Designing a nanobody against a Zobellviridae coil containing protein

Target, a coil containing protein from unclassified Zobellviridae (possibly one domain of it): MTNKVLVSITVGTQEVLDSYGDAYLDSVTNSVILEMTDTWGGASLVCVHGGYMHDDGTFIEEPSHRFEVMVDGTESNLQALRDWAAVVADLYEQVCVLYTEQVLQVGVLINRK

Starting nanobody: QVQLQESGGGLVQAGGSLRLSCAASERTAFEKASGWFRQAPGREREFLAQIESYNDDRYYAESVKDRTTISRDNAKNTVYLEMNNLNADDTGIYFCAASKFYVPVKARYFDYWGQGTQVTVSS

Folding the sequences together gives this model.
């Protein structure tokens, strides 16, 4: 049995919002959620606000979307998610995304009573 | 291989209406998203409309949304584009496309393309 891995993809939203507006941003966001759900069984969206420093010393602050999914930590799943992260960058008109993998001690669904 | 075939193009008078059909050779072609693009001479291919199969949500380019309707008929494995109040700027080649993405929007995320059908709007 492989451990479960929480994968997160964090992508800035300001450029799409400024260039195309809310409706287009919603369409792209819905596309990402639907594809991740269809391919890996789910997706959670977290709206975050972050900061980072450009190479030229400029501080950038922007809203972002973080997409999370828990998968079996197989090489196939993780490579597919890394490839997918590049597609997400393209859909959001970003040069890159923050991609993270976190190996979980336990990752299970618990049914309601 | 999935093949898409457009029909319904031709000469249309300004102010008239256009109804295009796109039949797919396999039912699986339209399982996620299908859509319509057009290309005027010397221009890049322009997104017009798409429909996704999960919620039957429809998405339209802003420039045409108030006079354009996309629809589909699952029994006939066919997708339609209807556009009203045509003008000369609507002249071009109209392409049907299908995607393995639910909401591809960008042309590069459509996986299957028809040959295109010419629409010419005259006054």

The site is mostly helical. Nanobody Y59 and Y54, in the CDR2 loop, rest against target S27 and L34, while K32 in CDR1 forms salt bridges with target E35 and D38. CDR3 spans both that stretch of the target and the one from W84 to E93. Numbering is sequential along each chain, not an antibody scheme.

Every structure and outcome here is computed, not measured. Each variant makes replacements in the baseline, the best nanobody so far, and is compared with it.

1. Problem: What does E52I+F101H do to the starting design? Solution: It ranks higher and becomes the baseline. In CDR3, H101 gives up the phenylalanine's contacts with target W84 and V87 but adds a hydrogen bond to target E35. In CDR2, I52 grazes target S31 and L34, where the glutamate had no lasting partner. A polar ring beside an acid and a greasy chain near a leucine could both help.

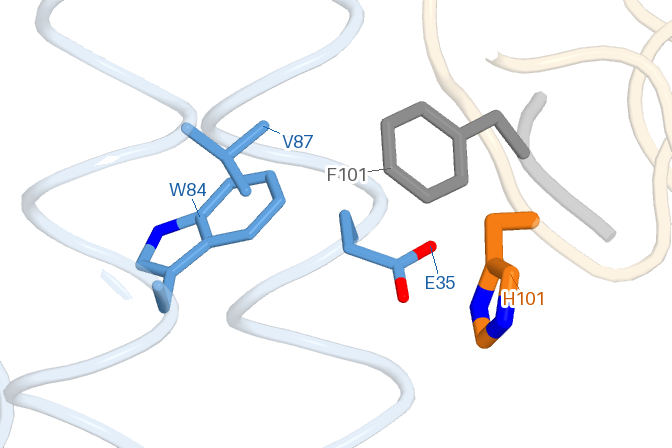
F101H near target E35, W84 and V87, with the old side chain gray, the new one orange and target residues blue. In every panel, a dashed line is a polar contact in that particular model; only those that persist from model to model count as bonds in the text.

2. Problem: How does Y102S+P104G fare in CDR3? Solution: It ranks far lower, and no reliable complex emerges. Y102 lay against target L34, E35 and D38, and P104 against target V28, S31 and L91. Shrinking both may remove too much contact surface.

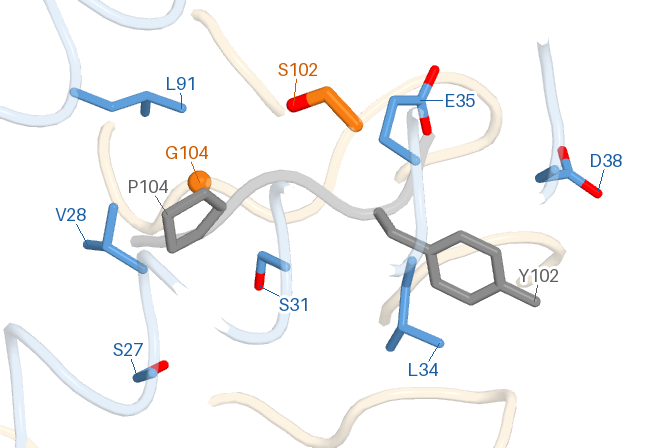
Y102S+P104G laid onto the earlier design's pose, with target S31, L34, E35 and L91 among the residues drawn.

3. Problem: What follows from Y59F+P104T? Solution: The ranking is about level, so the baseline stays. F59 keeps the tyrosine's contacts with target A23, Y24 and S27, suggesting the hydroxyl is dispensable. T104 only skims target S31 and L91, while neighboring nanobody V103 gains contact with target E35 and L91.

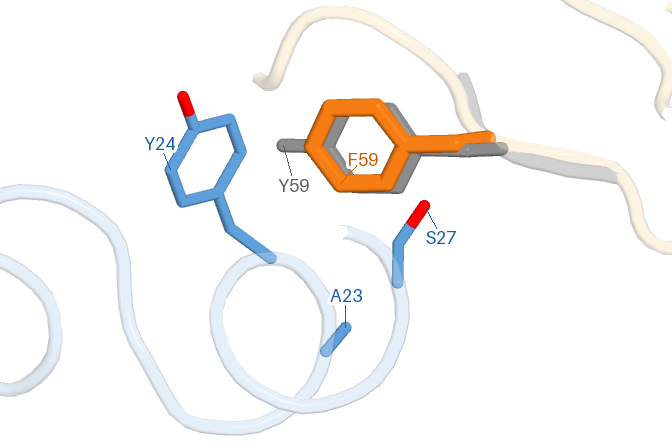
Y59F beside target A23, Y24 and S27.

4. Problem: Where does P104I+K106L land? Solution: It is a poorer predicted binder and is set aside. Leucine cannot reproduce K106's salt bridges to target D90 and E93 or its hydrogen bond to the D90 backbone. I104 makes much the same light contact as T104 did, so the lost charge is the likelier cause.

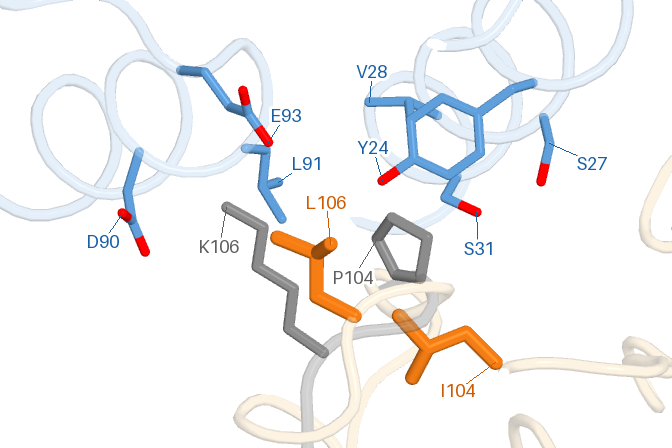
P104I+K106L near target S31, D90, L91 and E93.

5. Problem: What happens with Y59G+P104A? Solution: The ranking hardly moves, and the baseline holds. G59 merely brushes target S27, and A104 sits loosely by target S31 and L91. New contacts may compensate: nanobody F47 reaches target Y24, and nanobody Q50 hydrogen-bonds to target S31.

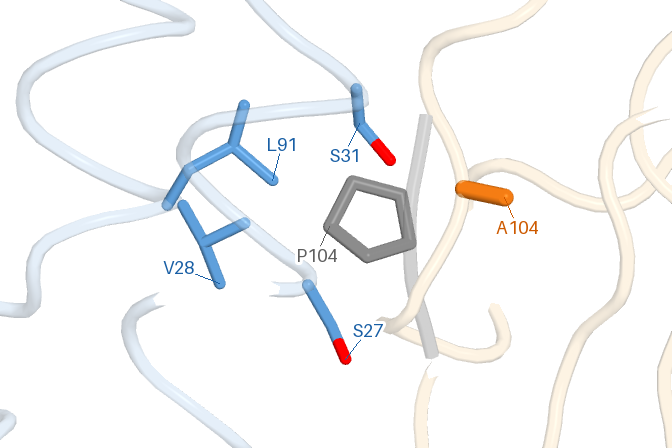
P104A near target S27, V28, S31 and L91.

6. Problem: How does I52M+Y102K compare? Solution: It is a far poorer predicted binder, with no dependable placement on the target. I52 had only light contact to lose, so suspicion falls on Y102. Lysine might seem suited to target E35 and D38, but it lacks the ring's broad face.

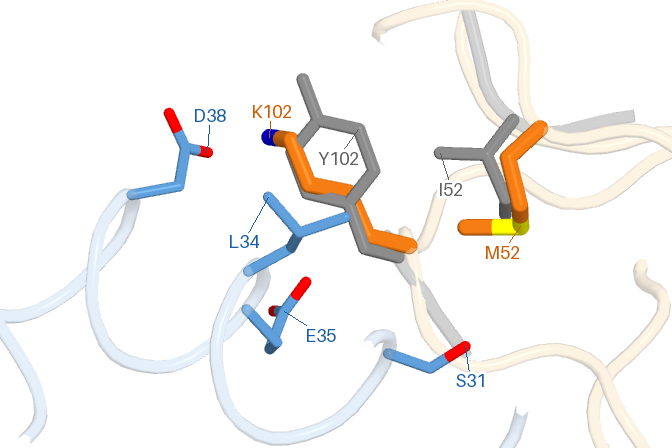
I52M+Y102K with target S31, L34, E35 and D38.

7. Problem: What is the effect of D57S+R108K? Solution: The modelled interaction gets stronger, making this the new baseline. S57 grazes target N30 as the aspartate did, and K108 retains the arginine's salt bridge to target D90. The contacts do not explain the gain, though shedding an acid could suit this acidic target.

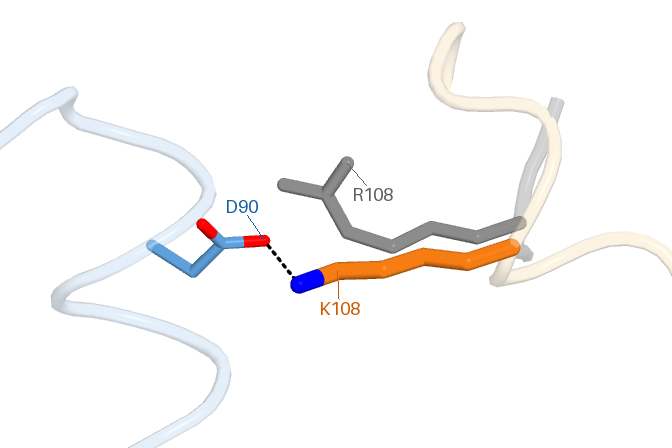
R108K beside target D90.

8. Problem: What does Y102L+Y109W do in CDR3? Solution: It ranks far lower, leaving the complex uncertain. Leucine is greasy but cannot copy Y102's flat ring against target L34, E35 and D38. Tryptophan is bulkier than Y109, which touched target V87 and L91, and lacks its hydroxyl for bonding to target D90. Either could be responsible.

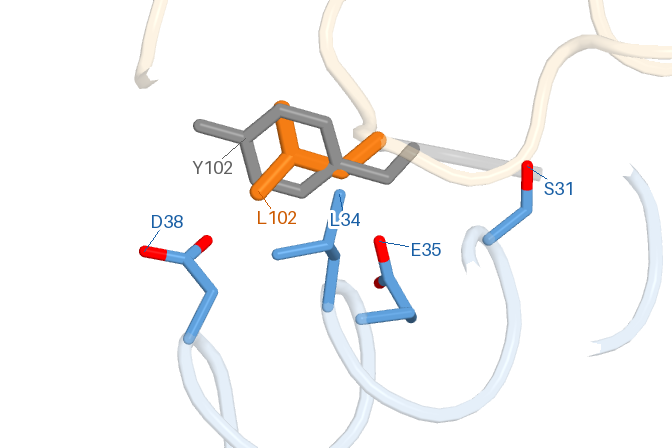
Y102L with target S31, L34, E35 and D38.

9. Problem: How does V103L+K106N perform? Solution: The modelled interaction gets weaker, so neither replacement is kept. L103 preserves the valine's contact with target W84 and adds target E35, but N106 loses hold of target D90 and E93. A second setback on removing K106 suggests that its long, positive side chain matters.

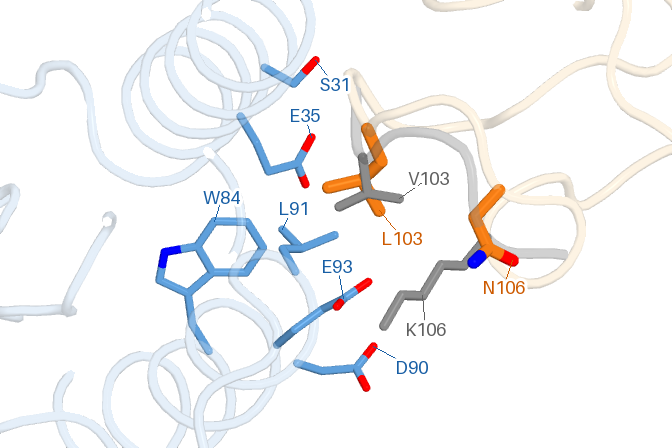
V103L+K106N near target E35, W84, D90 and E93.

10. Problem: What comes of S57G+Y102D? Solution: It ranks far below the baseline and cannot be placed with confidence. S57 only skimmed target N30. The likelier trouble is D102, which removes the ring and would bring negative charge toward target E35 and D38.

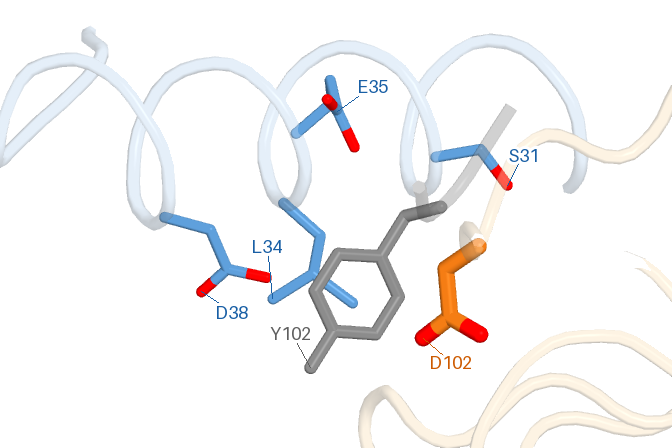
Y102D with target S31, L34, E35 and D38.

11. Problem: Where does Y59W+Y102R rank? Solution: Far lower, without a trustworthy binding position. Tryptophan could crowd target S27, which Y59 touched. However, small, greasy, acidic and basic substitutes for Y102 have all now accompanied this result, pointing to loss of the tyrosine itself.

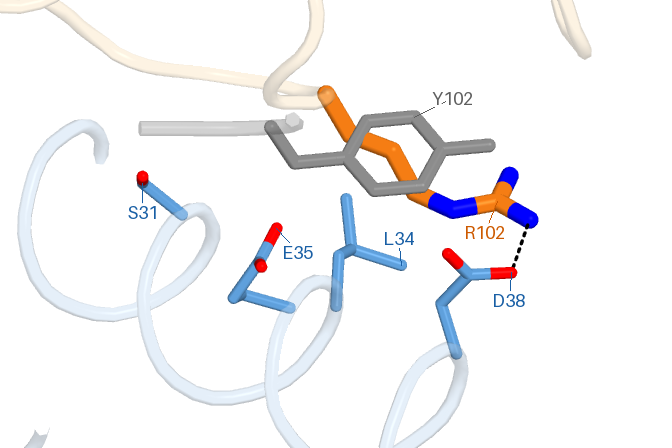
Y102R with target S31, L34, E35 and D38.

12. Problem: What does H101L+P104L change in CDR3? Solution: Predicted binding is about the same, and the baseline remains. L101 still touches target E35 but loses the hydrogen bond, while nanobody K32 gains a salt bridge to that acid. L104 keeps target V28 and trades S31 and L91 for Y24 and S27. Gains and losses may cancel.

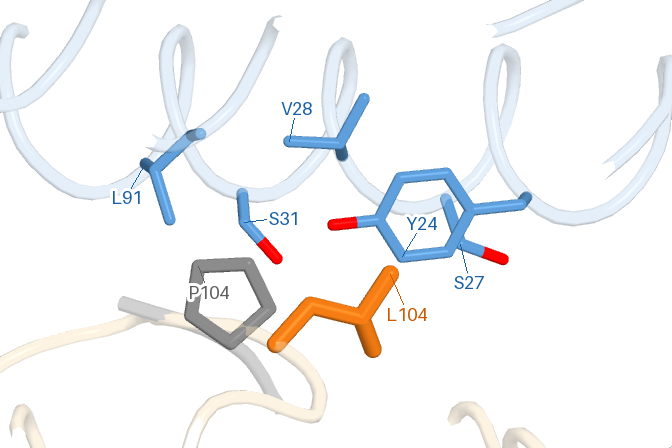
P104L near target Y24, S27, V28, S31 and L91.

13. Problem: How does Y54P+Y109F turn out? Solution: The modelled interaction gets far weaker, and the variant is dropped. P54 loses the tyrosine's contact with target L34 and may distort CDR2. F109 keeps target L91 but loses V87 and, having no hydroxyl, the hydrogen bond to D90. The two effects cannot be separated.

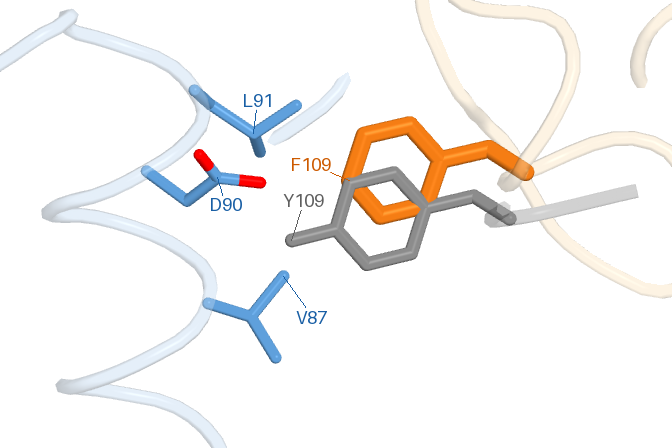
Y109F beside target V87, D90 and L91.

14. Problem: What results from P104G+V105I in CDR3? Solution: It is a far better predicted binder and takes over as the baseline. G104 keeps only a light touch on target L91, and I105 meets target Y24 as the valine did. Nanobody V103 gains target E35 and L91, and nanobody S57 hydrogen-bonds to target N30. Glycine may let the loop settle while isoleucine offers more greasy surface, but neither is tested alone. The result further implicates Y102S in variant 2.

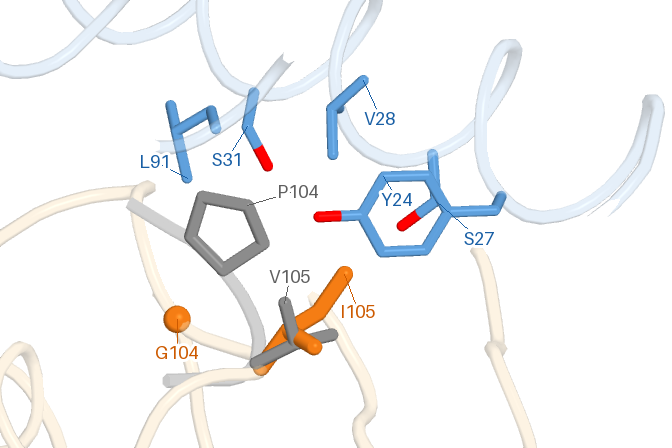
P104G+V105I near target Y24, S27, V28, S31 and L91.

15. Problem: How does Y54R+H101L measure up? Solution: It ranks lower and is not adopted. R54 exchanges contact with target L34 for a salt bridge to target D38, L101 loses the hydrogen bond to target E35, and nanobody V103 slips off that acid. Since H101L was tolerated in variant 12, losing the ring at 54 is the likelier cost.

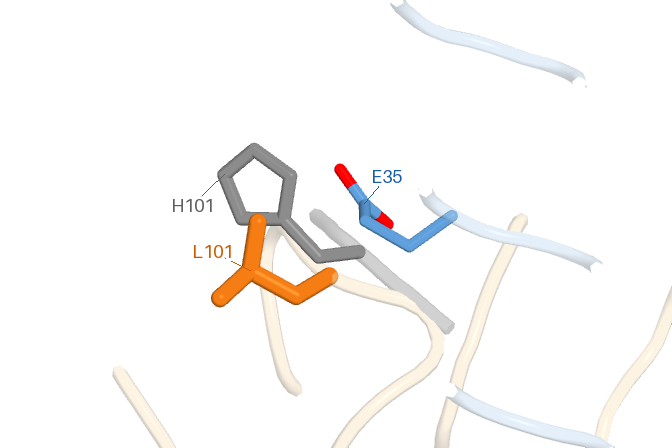
H101L beside target E35.

16. Problem: What does Y102K+V103E produce? Solution: A far poorer predicted binder, with no credible arrangement on the target. Besides removing the Y102 ring, it puts an acid where valine lay against target E35, W84 and L91, plausibly a poor home for negative charge.

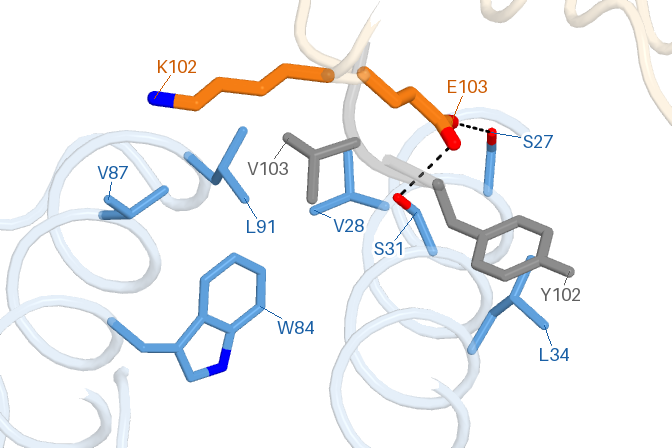
Y102K+V103E near target S31, L34, W84, V87 and L91.

17. Problem: What happens with K32R+Y59R? Solution: The variant ranks far lower, and its placement is unresolved. K32 formed a salt bridge with target D38, and Y59 covered target A23, Y24 and S27. Arginine may fit the first spot badly or bring unwanted charge to the second. Variant 5 tolerated glycine at 59, so losing that ring seems an insufficient explanation.

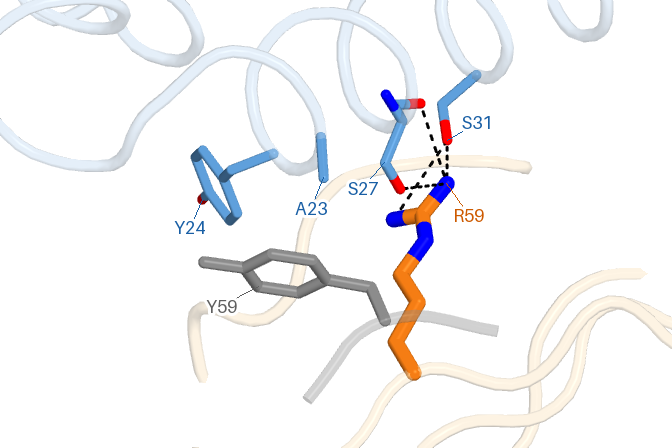
Y59R near target A23, Y24, S27 and S31.

18. Problem: How does A33L+N55D fare? Solution: It ranks higher and becomes the baseline. Position 33, in CDR1, has no lasting target contact before or after, and D55 keeps the asparagine's hydrogen bond to target N30. Nanobody Q50 gains a hydrogen bond to target S27, and nanobody I52 settles against target L34, so the benefit may be indirect.

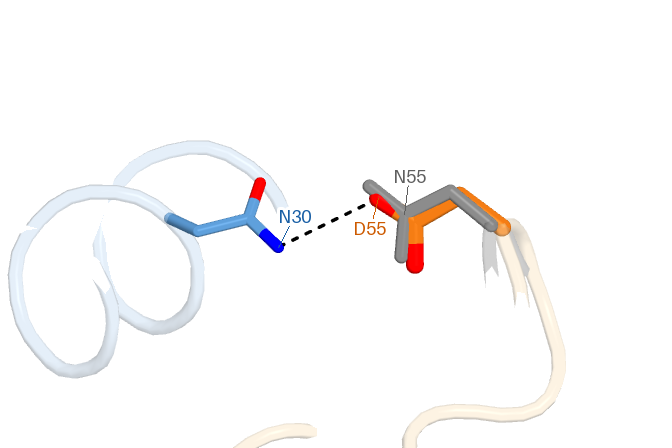
N55D beside target N30.

Variant 18 is the best overall and a far better predicted binder than the start. It carries A33L+E52I+N55D+D57S+F101H+P104G+V105I+R108K, and its modelled interface is confident.

Final nanobody: QVQLQESGGGLVQAGGSLRLSCAASERTAFEKLSGWFRQAPGREREFLAQIISYDDSRYYAESVKDRTTISRDNAKNTVYLEMNNLNADDTGIYFCAASKHYVGIKAKYFDYWGQGTQVTVSS

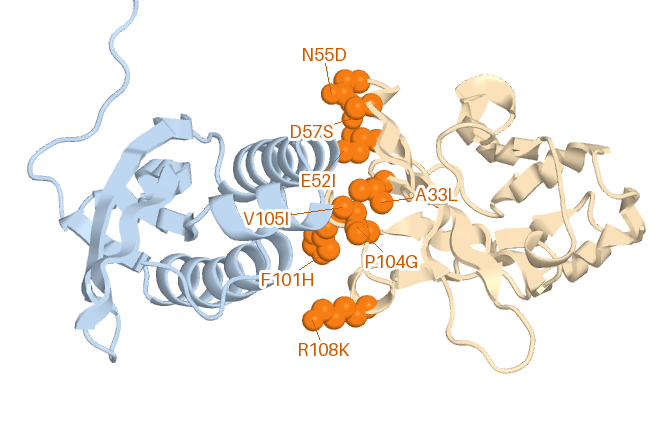
The final complex, with the target pale blue, the nanobody pale orange and side chains that differ from the start as orange spheres.

What does this target want? With the caution that replacements always came in pairs, the predictions favor an interface carried by CDR3. Nanobody Y102 lays its ring against target L34, E35 and D38, and its backbone bonds to target S31 and E35. Y109 supplies a ring for target V87 and L91 and a hydroxyl for D90. Positive side chains at 106 and 108 meet target D90, with K106 also reaching E93. Greasy residues suit nanobody 103 and 105, histidine offers target E35 a hydrogen bond at 101, and position 104 accepts variety, with glycine in the best design.

Around this core, the predictions favor nanobody Y54 and I52 against target L34, small polar residues at 55 and 57 for target N30, and K32 for target D38. They argue against replacing Y102, removing the charge at 106, or giving up the tyrosines at 54 and 109, and more tentatively against an acid at 103 or arginine at 32 or 59.